Scientist: Which surface of the target does this minibinder cover? The target is an immunity protein 35 domain-containing protein from Carbonactinospora thermoautotrophica.

Target sequence: MEIGVNHRPEPVSASVAEEATRNPFLPATEEEYLAELRDISVSCAPRRFTLCEIDRELQDGWVFGWGLAFEDNAVLFRPGDHHVTGVFQSAESALRLFSSSRNLHLVWIDPEPAPEAVTA

Starting binder: SNYTYYYFYIVEDDPEGNIKIIVFLFQFDPKGNYTVRTKIAVVSDEKDGDKMLERLLSELFEEAL

Colleague: It covers an exposed strand, target Val84 to Phe88, plus the neighbouring helix and loops. The binder's first strand pairs with that strand through backbone hydrogen bonds, while its helix lies against target residues between Arg96 and Arg102. All structures and effects on binding here are computed predictions, not measurements.

Scientist: Each binder mutant is compared with the best design so far, the parent sequence. What does p.Val11Ala do?

Colleague: It underperforms badly in silico. Binder Val11 hydrogen-bonds to the backbone of target Val87 and rests against target Phe88 and Leu97. With alanine, the binder cannot be placed reliably, which suggests that a lone methyl group is too small for this hydrophobic patch.

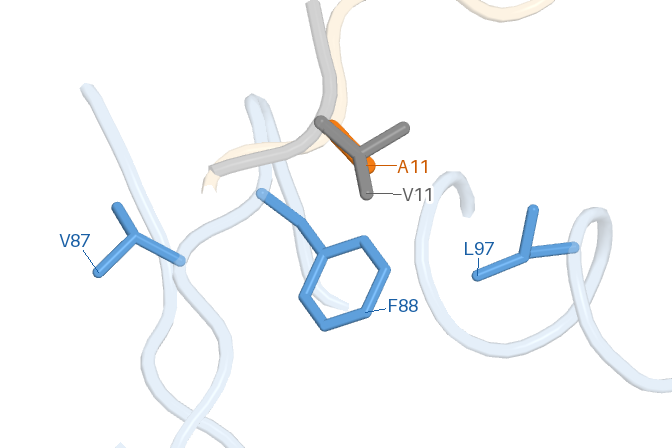
Binder p.Val11Ala beside target Val87, Phe88 and Leu97, with the old side chain gray, the new one orange and target residues blue. Throughout, dashed lines are the polar contacts of just the one model drawn; some don't hold up in repeat predictions, and the text doesn't count them.

Scientist: And p.Tyr6Asn + p.Tyr9Val?

Colleague: The predictions are about level. Binder position 6 loses most of its contact with target His83. Binder Val9 keeps the backbone bonds to target Thr85 and Val87 but gives up tyrosine's packing against Val84, Thr85, Gly86 and Phe88. Binder Tyr5 gains contact with target His82, perhaps compensating. Neither mutation is kept.

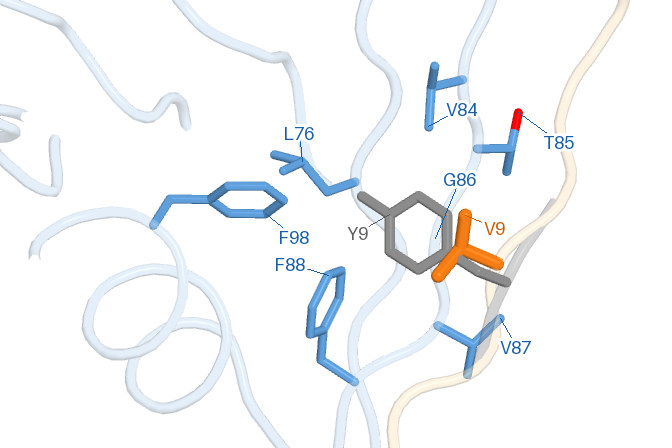
Binder p.Tyr9Val with target Val84 to Phe88.

Scientist: What about p.Tyr5Thr?

Colleague: It makes little computed difference and is left out. Binder Tyr5 only grazes target His83, and threonine only grazes His82 and His83, so this strand position seems peripheral.

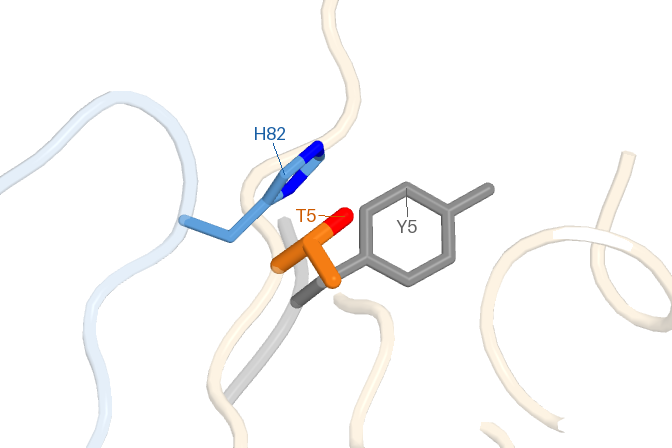
Binder p.Tyr5Thr near target His82.

Scientist: How does p.Glu46Ile fare, in the helix?

Colleague: It outperforms the parent sequence in silico and is carried forward. Binder Glu46 forms a salt bridge with target Arg96. Isoleucine loses that bridge, but still lies against Arg96 and also reaches target Leu97. Covering nonpolar surface is probably worth more here than a charge pair that competes with water.

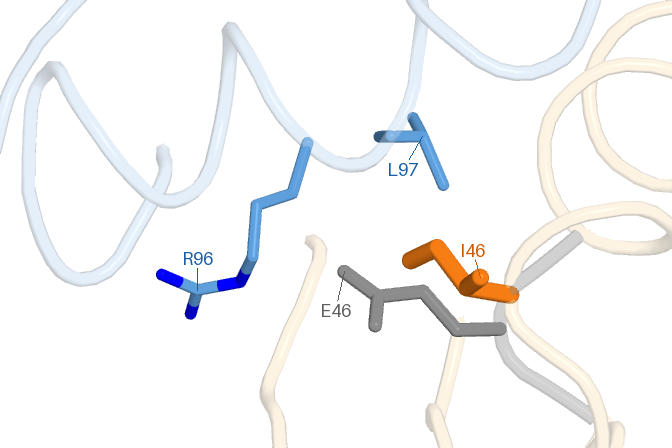
Binder p.Glu46Ile with target Arg96 and Leu97.

Scientist: What happens with p.Tyr9Arg?

Colleague: The mutant underperforms by a wide margin, with no dependable predicted complex. Binder Tyr9 sits in the middle of the strand pairing, against target Gly86 and Phe88. A positive charge is likely costly to bury in such nonpolar surroundings.

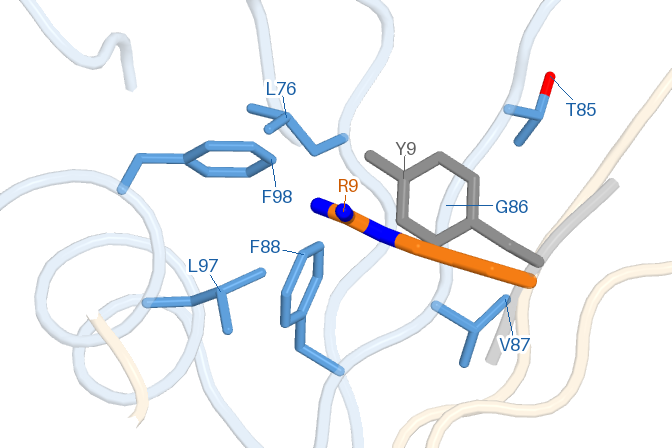
Binder p.Tyr9Arg laid onto the parent's pose, near target Leu76, Gly86, Phe88 and Phe98.

Scientist: And p.Glu12Trp?

Colleague: It roughly ties in silico and is not kept. Tryptophan leans on target Gln89, which binder Glu12 hardly reaches, and neighbouring binder Ile10 gains contact with target Val87. Added contact need not improve a design.

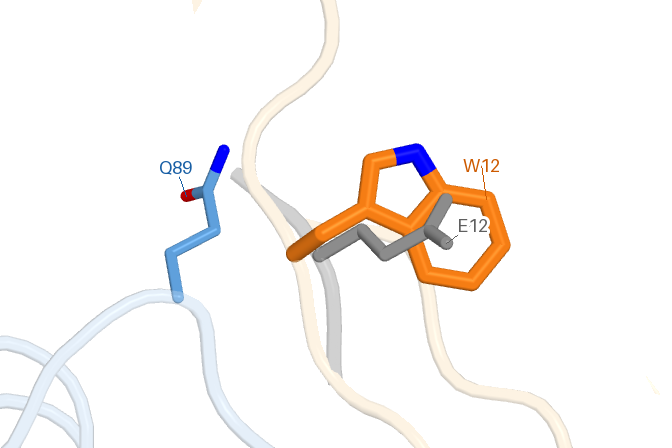
Binder p.Glu12Trp beside target Gln89.

Scientist: What does p.Phe8Val do?

Colleague: This one outperforms in silico, so Val8 joins Ile46 in the parent sequence. Binder Phe8 lies against target Thr85 and Val87, whereas valine merely brushes Thr85. The contacts do not explain the gain. One possibility is that valine, which branches at its beta carbon and favors strands, steadies the pairing backbone.

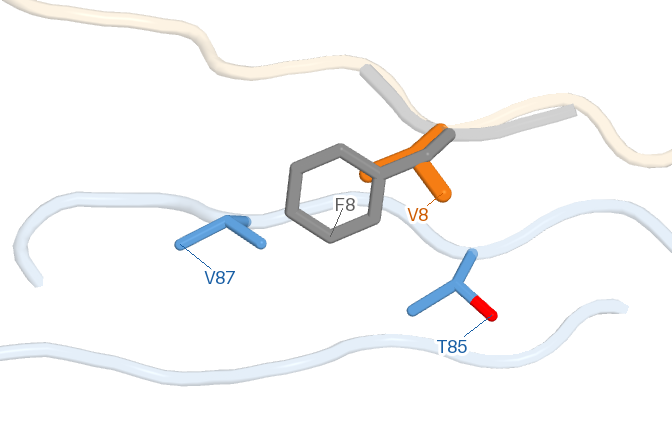
Binder p.Phe8Val with target Thr85 and Val87.

Scientist: How about p.Asp50Glu + p.Leu57Met?

Colleague: Together they outperform the parent sequence in silico, and both are retained. The longer binder Glu50 preserves aspartate's contact with target Phe98 and salt bridge to Arg102, and adds a hydrogen bond to Ser101. Binder Met57 reaches target Val84, where leucine has no steady contact, although binder Leu53 eases off target Phe98. Extra reach from the helix plausibly helps, but this comparison cannot divide the credit.

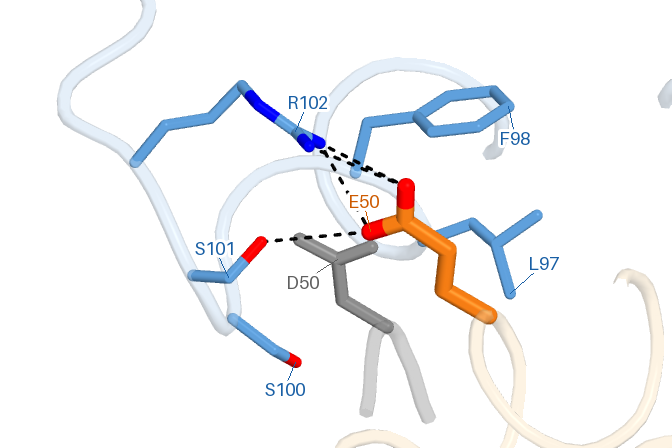
Binder p.Asp50Glu with target Phe98, Ser101 and Arg102.

Scientist: What comes of p.Tyr7Phe + p.Leu53His?

Colleague: The pair underperforms severely in silico. Binder Phe7 keeps the backbone bonds to target His83 and Thr85 and the contact with Val84, and adds His82. Binder His53 meets target Phe98, which leucine only skims. Those contacts do not account for the drop. A polar histidine beside hydrophobic residues could be responsible, as could the missing tyrosine hydroxyl.

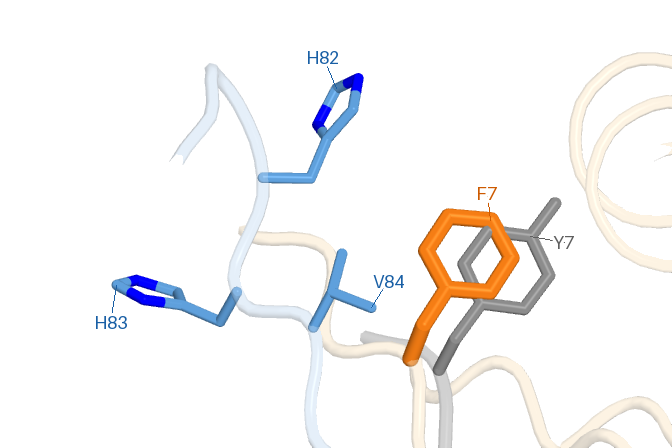
Binder p.Tyr7Phe with target His82, His83 and Val84.

Scientist: And p.Tyr7Val + p.Ile10Leu?

Colleague: The computed result is essentially unchanged, so the parent sequence stays. Binder Val7 maintains tyrosine's backbone bonds and its contact with target Val84. Binder Leu10 sits more fully against target Val87 than isoleucine does, while binder Met57 loses Val84. In this combination, position 7 manages without a ring.

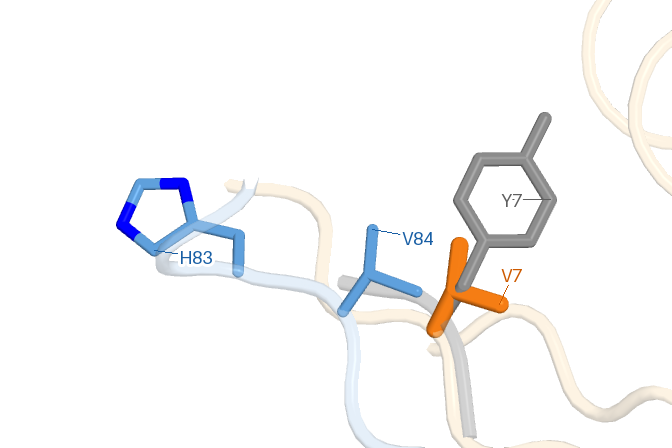
Binder p.Tyr7Val beside target His83 and Val84.

Scientist: What about p.Met57Val?

Colleague: In silico, it underperforms. The shorter valine loses methionine's contact with target Val84, and new contacts from binder Tyr9 to target Phe98 and binder Ile10 to target Val87 do not make up the difference. Since leucine also lacks steady contact here, methionine's long, flexible chain seems useful.

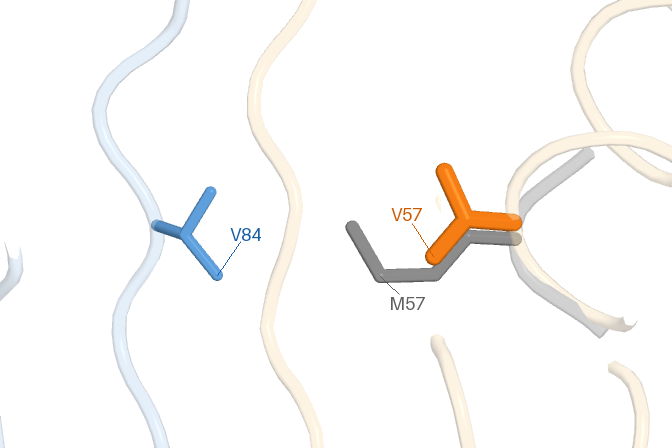
Binder p.Met57Val near target Val84.

Scientist: How does p.Val11Thr compare?

Colleague: It underperforms the parent sequence in the predictions. Threonine keeps the backbone pairing with target Val87 and the contact with Phe88, but loses Leu97. Gains at binder Ile10, Lys47 and Leu53 do not rescue it. Threonine has nearly valine's shape, with a hydroxyl replacing a methyl, so this patch appears to prefer a fully nonpolar partner.

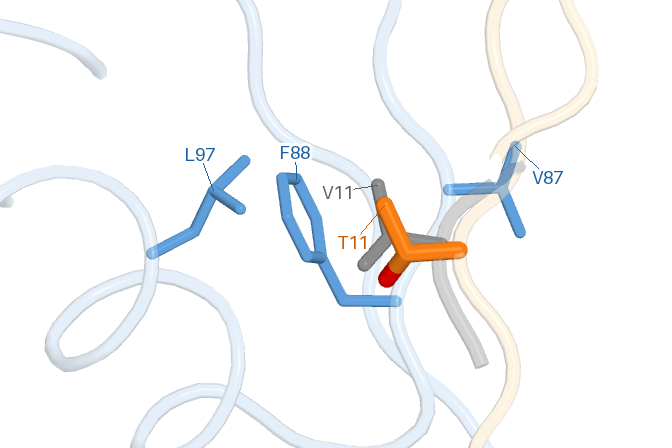
Binder p.Val11Thr with target Val87, Phe88 and Leu97.

Scientist: What happens with p.Tyr7Ser + p.Tyr9Gln?

Colleague: That mutant underperforms heavily in silico. Both positions lose their backbone bonds and packing along the target strand, and the binder shifts. Binder Tyr6 now pairs with target His83, while binder Val11 lets go of target Val87 and Phe88. The polar replacements may be unable to hold the strands in alignment, though neither can be blamed alone.

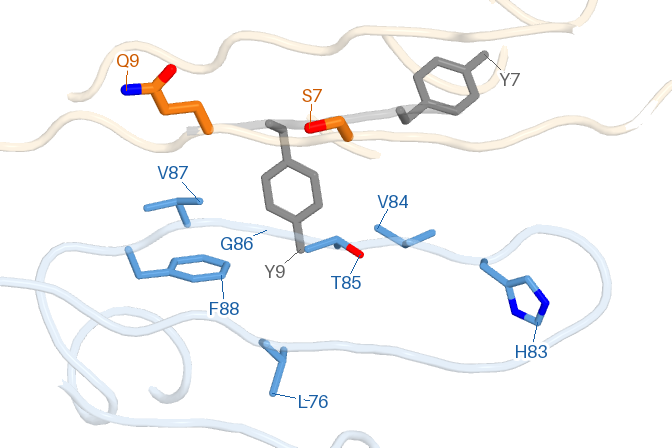
Binder p.Tyr7Ser + p.Tyr9Gln along target His83 to Phe88.

Scientist: And p.Asp13Glu?

Colleague: It performs on a par in silico and is not adopted. Either acid makes a backbone hydrogen bond with target Gln89 and a salt bridge with target Arg96, so the extra length seems tolerated. Binder Leu53 also regains target Phe98, without evident benefit.

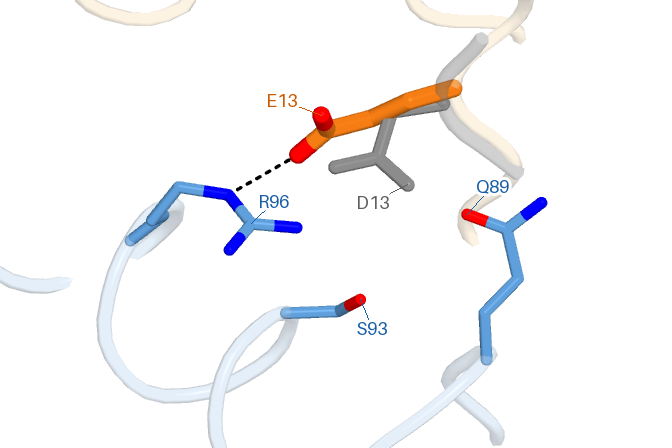
Binder p.Asp13Glu with target Gln89, Ser93 and Arg96.

Scientist: What does p.Tyr9Lys + p.Asp13Leu do?

Colleague: It underperforms drastically, and the prediction settles on no trustworthy arrangement. Lysine brings a charge to where binder Tyr9 meets target Phe88, and leucine cannot form binder Asp13's salt bridge to target Arg96. Either could hurt, although the arginine mutant makes position 9 a likely contributor.

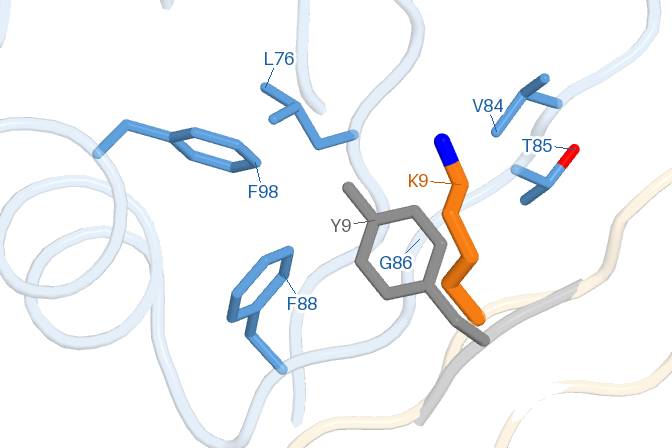
Binder p.Tyr9Lys laid onto the parent's pose, near target Val84, Gly86, Phe88 and Phe98.

Scientist: How about p.Val8Lys + p.Tyr9Leu?

Colleague: In silico, the combination underperforms by a long way. Binder Lys8, like valine, scarcely meets target Thr85. Binder Leu9 keeps the backbone bonds and contacts with target Val84 and Gly86, but no longer nestles against Thr85 or Phe88. Binder Met57 loses target Val84, while binder residues 5 to 7 gain contacts. Lost packing at position 9 is an incomplete explanation, because the earlier Val9 mutant loses more and holds level. Both replacements may favor a strand less than the residues they displace.

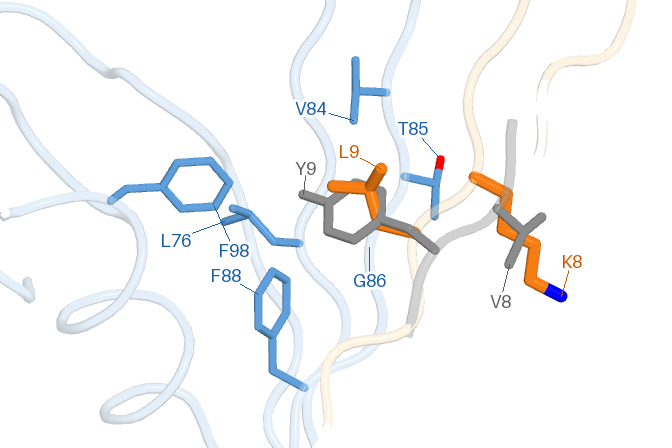
Binder p.Val8Lys + p.Tyr9Leu with target Val84, Thr85, Gly86 and Phe88.

Scientist: Which design comes out best overall?

Colleague: The one carrying p.Phe8Val + p.Glu46Ile + p.Asp50Glu + p.Leu57Met. It far outperforms the starting binder in silico, and its interface is predicted with confidence.

Final binder: SNYTYYYVYIVEDDPEGNIKIIVFLFQFDPKGNYTVRTKIAVVSDIKDGEKMLERLMSELFEEAL

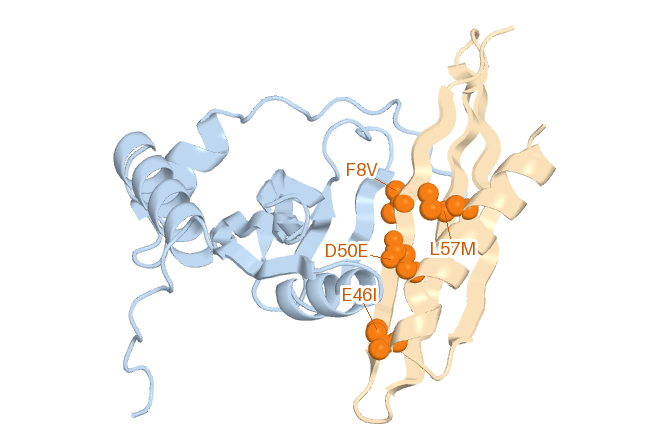
The whole final complex, with the target pale blue, the binder pale orange and side chains that differ from the start as orange spheres.

Scientist: So what does this target want from a binder?

Colleague: The predictions favor a strand whose positions 7, 9 and 11 pair with the backbone of target His83, Thr85 and Val87. Tyrosine suits binder positions 7 and 9, with valine tolerated at each in the combinations tried. Position 11 does best with nonpolar valine against target Phe88 and Leu97. Binder position 8 prefers valine to phenylalanine, and either acid at 13 can pair with target Arg96.

From the binder helix, they favor hydrophobic Ile46 against target Arg96 and Leu97, and a long Met57 reaching target Val84, accompanied by acidic Glu50 beside target Ser101 and Arg102.

They disfavor a positive charge at binder position 9, a smaller or polar residue at 11, and a short one at 57. Polar replacements at 7 and 9 together also fare poorly, as do Phe7 with His53 and Lys8 with Leu9.